Interviewer: What surface does this nanobody cover on the actinomycete 3-hydroxyacyl-[acyl-carrier-protein] dehydratase FabZ?

Designer: A largely hydrophobic stretch of strands, with neighbouring helices and loops. Every structure and outcome here is computed rather than measured.

Interviewer: The target is: MTAYGIDRIKNTIPHRGEMLLVDRVTQVTPGESLTALKAVSGNEPCYTPLGQDAAAADYAYPTSLVIESWAQSAVLLSVWENPNPDVLAGKVELAGAINEVAFGVRVHPGDVLEHRVRLVKSVDETAILAGETYAAGREVLRISSFVVALRDVSELLPAPDRALSKV

The starting nanobody, numbered sequentially rather than by an antibody scheme, is: EVQLVESGGGLVKPGGSLRLSCAASGFTIDNRANFWFRQAPGKEREFVSAIGFLGIIYYADSVKGRFTISRDNAKNSLYLQMNSLRAEDTAVYYCVTVLYEDDEFKTYWGQGTLVTVSS

In silico complex, binder last:
């Protein structure tokens, strides 16, 4: 299997700077599965507000960012063969609710998140994905289903027969 | 039931600022695509800004650098900070979200809040 670095990731999804939460793809079987890594450092932006008296527990990596990092890995799988790296293309990520999320061990600086993503179903540019996140072989996150689509913002405008009647 | 209620509109002079709020109920705004659209008198609705579910932020060229979209998950709310307002920003502003229901994505619109930029 071929490993892919930050250069391929940036050519696949549009996330940049503080918003880019995936460092490396270690395995990908297009249309089936992907494994990606995110290294958590003590210099993460989420830690910037912490003062000198912060305790070790205050450095737990936010679970919302674990979910975000996993979800970026899911998008990487979804668009691996049809990259969407340019925000100027105007496509927005649409998601269904992530209902069956289970959290495991806490994550701290020095940990490496290993995101495992599987494509469950793909219909009409809508993907349903599932998977887990590990740190040092211990489960951090489990997601039973995640629904994603990329759509142009013009597709959100209502048909003329409903929303325009209010104006 | 899904509800979106905008607030914070009003009359402001050119160069001024306003902060729009959108209170969401019936769903959790986190991990959703959330949008601001606007409709000026006599014009079609147009895209203003969005936060995609992965947190990628989009702006229409006409507002880039002046408007900032954000959300507060604790308050289940979406915001639009509008700075350096111009007369052409006069419009009804709509909060919009997209949910996945019954195997399809459905778009929900708020009632709108009026912003008037005038001397």
């Amino acid at each position: 299997m071929t490993a892919y670095g930050i250069d391929r990731i940036k050519n696949t999804i549009p996330h940049r700077g503080e918003m880019l939460l995936v460092d490396r793809v270690t395995q990908v079987t297009p249309g089936e599965s992907l494994t990606a890594l995110k290294a958590v450092s003590g210099n993460e932006p989420c830690y910037t507000p912490l003062g000198q008296d912060a305790a070790a527990a205050d450095y737990a990596y936010p679970t919302s960012l674990v979910i975000e990092s996993w979800a970026q890995s899911a998008v990487l799988l979804s668009v691996w063969e049809n990259p969407n790296p340019d925000v100027l293309a105007g496509k927005v990520e649409l998601a269904g609710a992530i209902n069956e999320v289970a959290f495991g061990v806490r994550v701290h600086p020095g940990d490496v998140l290993e995101h495992r993503v599987r494509l469950v179903k793909s219909v009409d540019e809508t993907a349903i994905l599932a998977g887990e996140t590990y740190a040092a072989g211990r489960e951090v996150l489990r997601i039973s289903s995640f629904v994603v689509a990329l759509r142009d913002v013009s597709e959100l405008l209502p048909a003329p027969d409903r929303a325009l009647s209010k104006v | 039931e899904v509800q979106l209620v905008e607030s914070g509109g009003g009359l402001v002079k050119p160069g001024g600022s306003l902060r729009l709020s959108c209170a969401a109920s019936g769903f959790t705004i986190d991990n959703r695509a959330n949008f601001w659209f606007r409709q000026a008198p006599g014009k079609e609705r147009e895209f203003v800004s969005a936060i995609g579910f992965l947190g990628i932020i989009y702006y229409a060229d006409s507002v880039k650098g002046r408007f900032t979209i954000s959300r507060d998950n604790a308050k289940n709310s979406l915001y639009l900070q509008m700075n350096s307002l111009r007369a052409e920003d006069t419009a009804v502003y709509y909060c919009v979200t997209v949910l996945y229901e019954d195997d399809e994505f459905k778009t929900y619109w708020g009632q709108g809040t009026l912003v008037t930029v005038s001397s």

Does L54F with I56T, in CDR2, favour binding or disfavour it?

Designer: Neither, the predictions suggest. Phe54 keeps leucine's contacts with target His15 and Ala71, exchanging Gln72 for Glu68 and Val75. Thr56 loses isoleucine's packing against target Pro14 and His15. Gains and losses may cancel, and the start remains the working design.

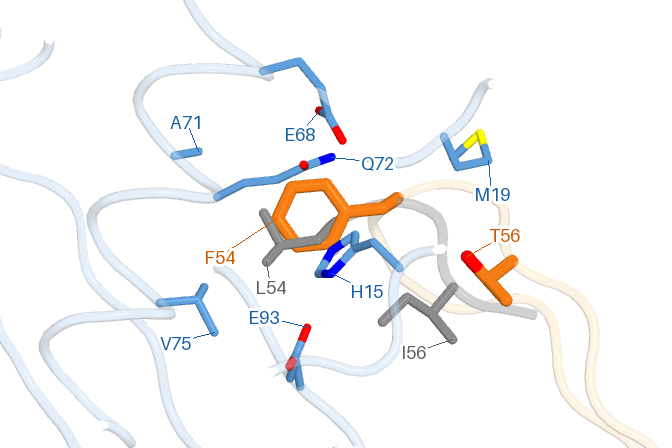
L54F and I56T near target His15, Glu68 and Ala71, with old side chains gray, new ones orange and target residues blue. The close-ups each come from a single predicted structure, whose polar contacts are dashed; the text goes by what most predictions agree on, which may be fewer bonds.

Interviewer: Is the A33Q, G52L mutant worth pursuing?

Designer: Yes, it is predicted to bind better. Both original residues only graze the target. In a shifted pose, Gln33 in CDR1 lies against target Leu94 and Ala95, hydrogen-bonding to the Ala95 backbone, while Leu52 in CDR2 meets target Val92. The larger side chains probably fill unused space. Both join the working design.

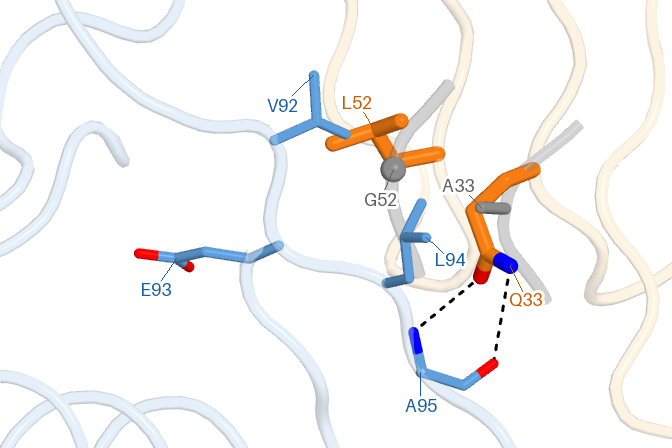
A33Q and G52L beside target Val92 through Ala95.

Interviewer: Is the mutant with Q33L, L52R and T107V going to bind better or worse?

Designer: Far worse, by prediction, with no reliable pose to explain it. Leucine cannot make Gln33's side-chain hydrogen bond, and arginine brings charge to where Leu52 meets target Val92. Either could hurt, and the effect of Val107 in CDR3 cannot be separated.

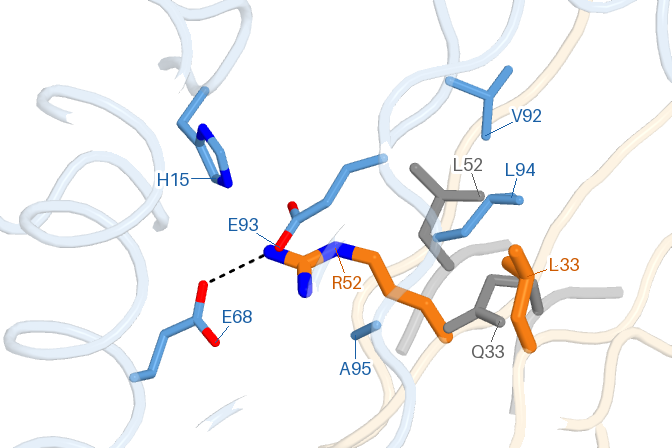
Q33L and L52R near target Val92, Glu93 and Ala95.

Interviewer: True or false: L54F with F105N changes how well the working design binds.

Designer: True; it is expected to bind much less well, and its placement is uncertain. Phe105 in CDR3 normally covers target Leu94, Ala95, Gly96, Val147 and Ala149, a nonpolar patch ill suited to asparagine. Since an earlier mutant tolerates L54F, F105N is the likelier cause.

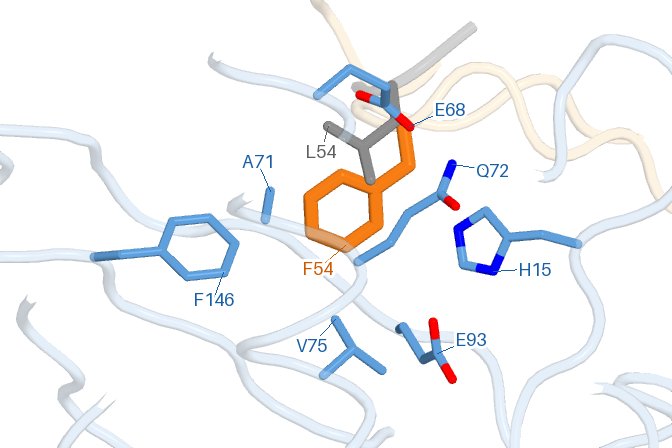
L54F near target His15, Glu68 and Ala71.

Interviewer: Does the F35G, L52R mutant hold on more tightly?

Designer: Seemingly not; its predicted grip loosens, and no clear pose emerges. Glycine removes the CDR1 ring that touches target Val92 and Leu156, while arginine replaces another hydrophobic partner of Val92. That patch may be left poorly covered.

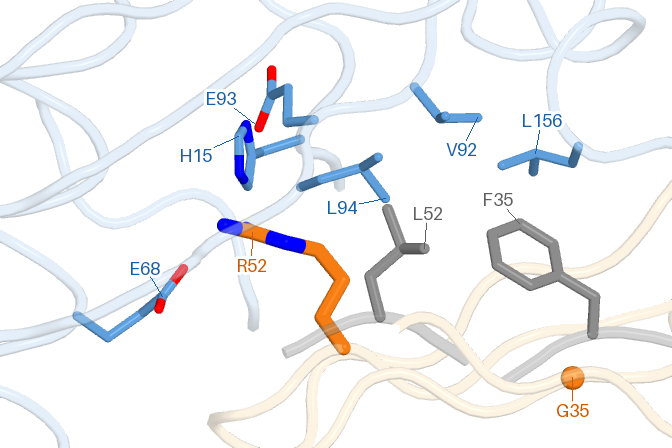
F35G and L52R near target Val92, Leu94 and Leu156.

Interviewer: Does binding survive L54R and F105E intact?

Designer: No, it weakens greatly in the model. Leu54 ordinarily touches target Glu68 and Ala71, but there is no dependable structure to show whether arginine pairs with that glutamate. Burying Glu105 on the patch that Phe105 covers would probably be costly.

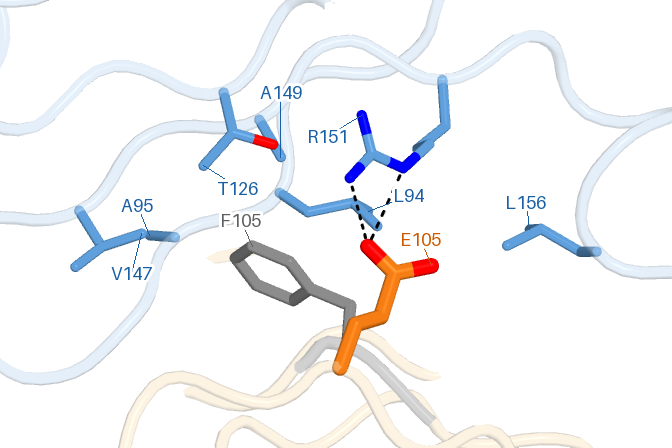
F105E near target Leu94, Val147 and Ala149.

Interviewer: Do Q33V and I56T favour binding or disfavour it?

Designer: They are predicted to disfavour it. Valine cannot reproduce glutamine's hydrogen bond to target Ala95, and threonine offers target His15 less nonpolar surface than isoleucine. With the pose unresolved, both explanations are tentative.

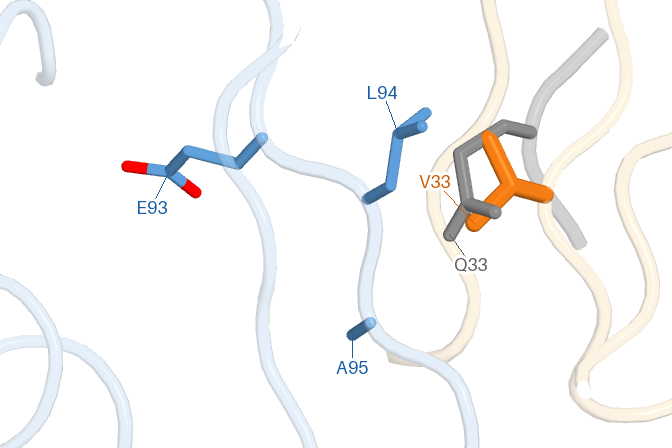
Q33V beside target Glu93, Leu94 and Ala95.

Interviewer: Is L54R with F105S worth pursuing?

Designer: No, modelled binding is far worse, without a trustworthy pose. Serine is uncharged, so the earlier glutamate's charge is probably not the whole problem. Losing the Phe105 ring could be enough, though both mutants also share Arg54.

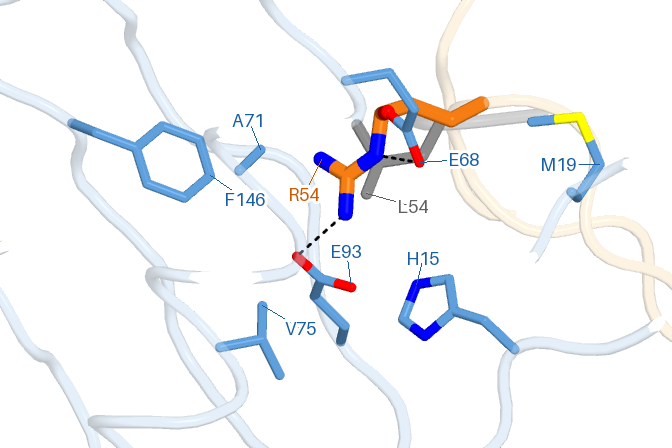
L54R near target His15, Glu68 and Ala71.

Interviewer: Is the Q33L, F105Q mutant going to bind better or worse?

Designer: Much worse, the prediction says, and it cannot be placed reliably. The pair removes a hydrogen bond and an aromatic ring from around target Leu94 and Ala95. Binder Leu54 is untouched this time, which strengthens the suspicion that Phe105 matters.

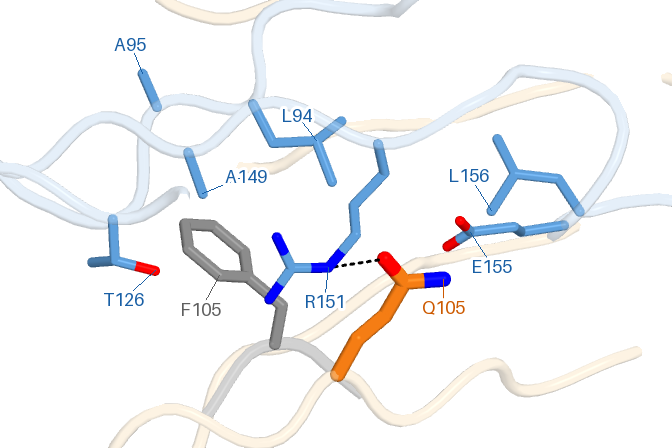
F105Q near target Leu94, Ala95 and Ala149.

Interviewer: True or false: G55D, I56V and T107V together change how well the working design binds.

Designer: True; it is now predicted to bind better. Asp55, like the glycine, has no stable contact. Val56 still touches target His15, and Val107 still touches target Leu156, which may suit valine better than polar threonine. Binder Leu54 also gains target Ile67. The contacts single out no substitution, and all three carry forward.

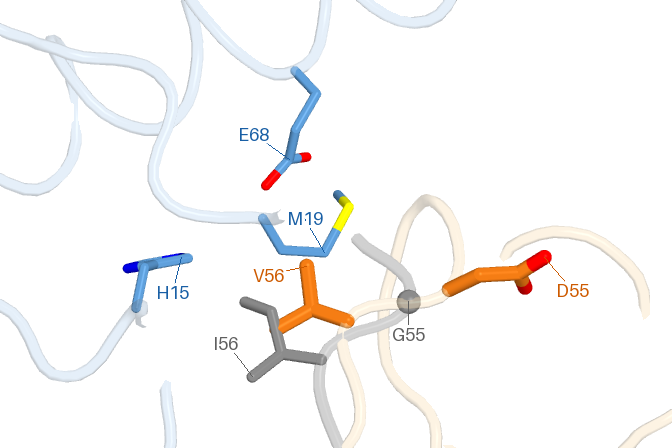
G55D and I56V with target His15, Met19 and Glu68.

Interviewer: Does the Q33A, K106Y mutant hold on more tightly?

Designer: Seemingly yes, in the model. Ala33 gives up the hydrogen bond to target Ala95, but Tyr106 in CDR3 reaches target Lys166, whereas the old lysine has no lasting partner. Binder Glu104 gains a salt bridge to Lys166, and Phe105 a backbone hydrogen bond with target Val167. These gains may outweigh the loss, and the pair is kept.

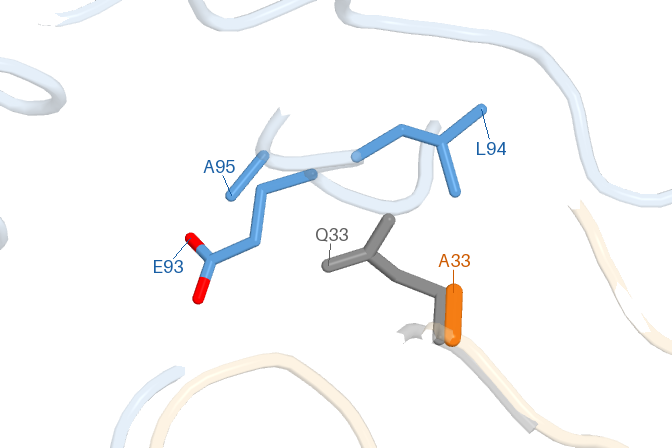
Q33A beside target Glu93, Leu94 and Ala95.

Interviewer: Does binding survive R32K and A33Q intact?

Designer: Yes, and it is predicted to improve. Where alanine only brushes target Leu94, Gln33 recovers its packing and its hydrogen bond to target Ala95. Neither arginine nor lysine at binder position 32 makes a persistent contact, so glutamine is the more plausible contributor. This becomes the working design.

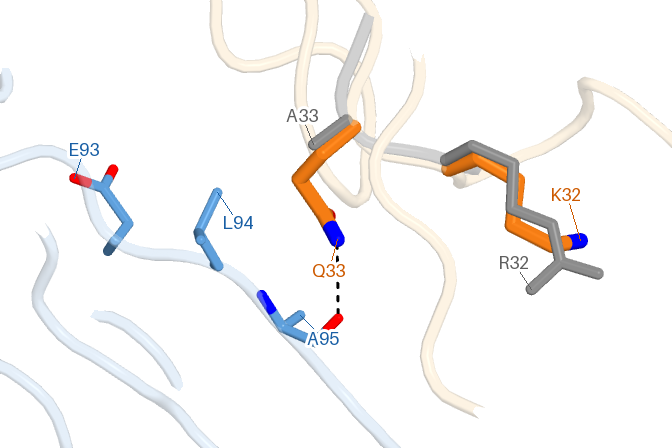
R32K and A33Q with target Glu93, Leu94 and Ala95.

Interviewer: Does D55E with Y58D favour binding or disfavour it?

Designer: Disfavours it, as computed. Tyr58 in CDR2 rests against target Pro14, Val87 and Glu93, hydrogen-bonding to the last. Asp58 bonds instead to the backbone of target Val87 and Leu88, but sits near the target's negative Asp86. Repulsion and lost packing may outweigh Glu55's new contact with target Met19.

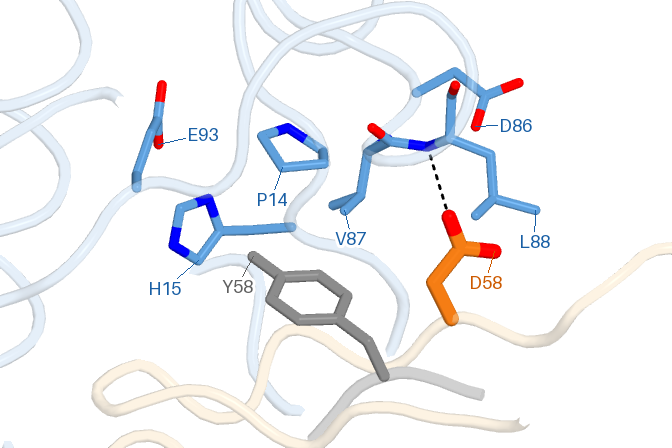
Y58D near target Asp86, Val87, Leu88 and Glu93.

Interviewer: Is the Y58K, Y59M mutant worth pursuing?

Designer: No, it is expected to bind worse. Lys58 keeps only target Val87 and forms no salt bridge with Glu93, so an opposite charge seems no substitute for tyrosine. Met59 loses just a faint contact with target Leu88.

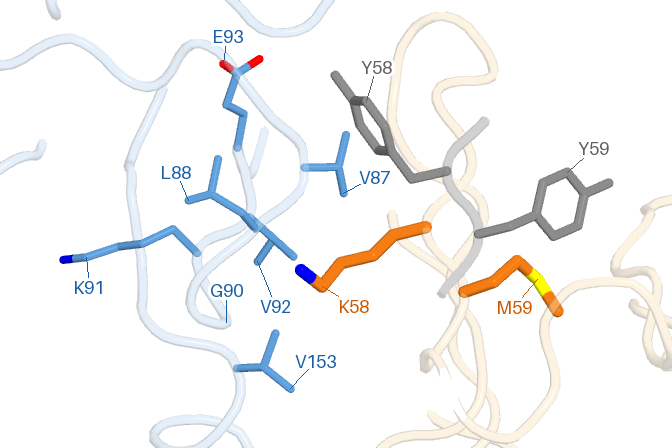
Y58K and Y59M near target Val87, Leu88 and Glu93.

Interviewer: Is the L54W, V56I mutant going to bind better or worse?

Designer: Far worse, by prediction. Trp54 keeps target Ile67 but trades Glu68 for Ile98. Ile56 loses valine's contact with target His15, and Tyr58 loses its hydrogen bond to target Glu93. Earlier working designs accommodate Ile56, so tryptophan's bulk is the likelier disturbance.

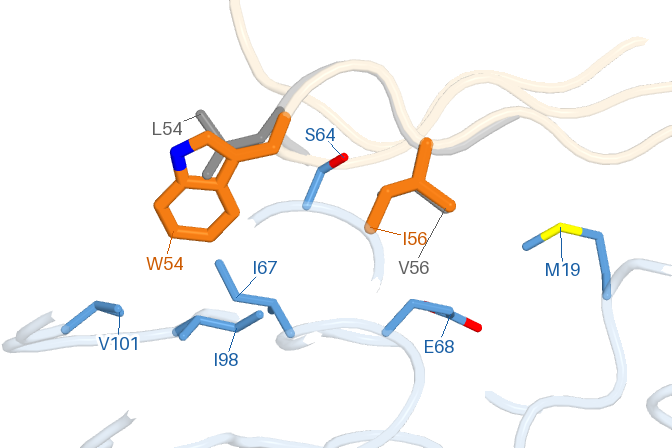
L54W and V56I near target Ile67, Glu68 and Ile98, with the old binder laid onto the new pose.

Interviewer: True or false: L54Y with Y58F changes how well the working design binds.

Designer: True; predicted binding falls steeply. The pose shifts, with Tyr54 leaving target Glu68 for Ile98, Val101 and Phe103. Phe58, lacking the hydroxyl that bonds to target Glu93, moves to Met19 and Glu68. Binder Gln33 and Phe35 both lose target Leu94, suggesting that the new contacts come at the expense of central ones.

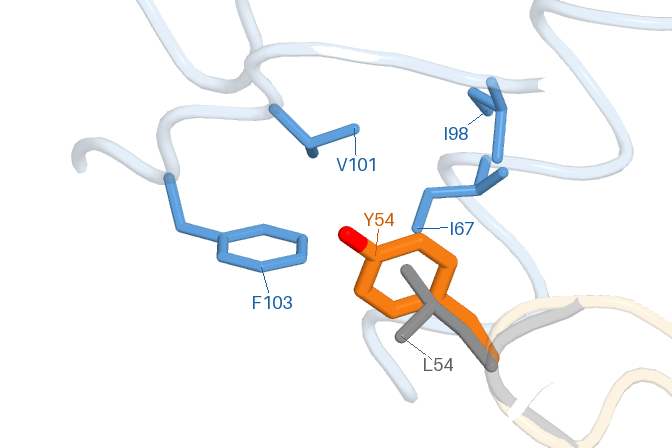
L54Y near target Ile67, Ile98, Val101 and Phe103, with the old binder laid onto the new pose.

Interviewer: Which design is best overall?

Designer: The one carrying R32K, A33Q, G52L, G55D, I56V, K106Y and T107V. It has a confidently modelled interface and is predicted to bind far better than the start. Its sequence is: EVQLVESGGGLVKPGGSLRLSCAASGFTIDNKQNFWFRQAPGKEREFVSAILFLDVIYYADSVKGRFTISRDNAKNSLYLQMNSLRAEDTAVYYCVTVLYEDDEFYVYWGQGTLVTVSS

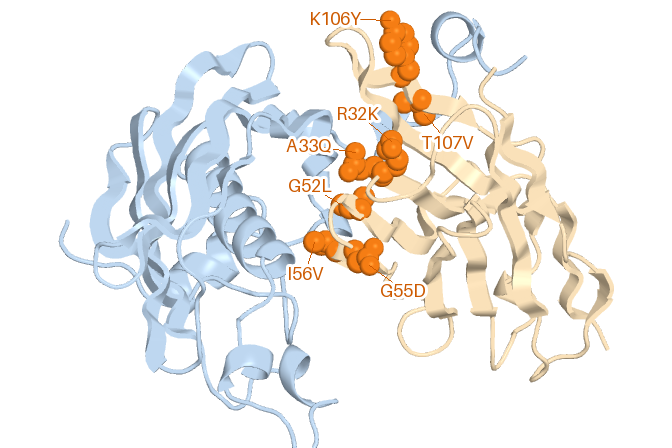
The final complex, with the target pale blue, the binder pale orange and side chains that differ from the start as orange spheres.

Interviewer: What does this target want from a binder?

Designer: The predictions favour hydrophobic cover over its strands, around Val92, Leu94, Ala95 and Val147, supplied by binder Phe35, Leu52, Phe53, Tyr100 and Phe105. Binder Phe37, Val107 and Trp109 extend that cover to target Leu156. They also favour two well-placed hydrogen bonds, from Gln33 to the target's Ala95 backbone and from Tyr58 to target Glu93, along with moderate hydrophobic side chains at binder positions 54 and 56.

Because the substitutions come in groups, individual lessons remain inferences. Still, the predictions argue against polar replacements for Phe105, stripping Phe35, arginine at binder position 52 or 54, tryptophan or tyrosine at 54, and giving up Tyr58.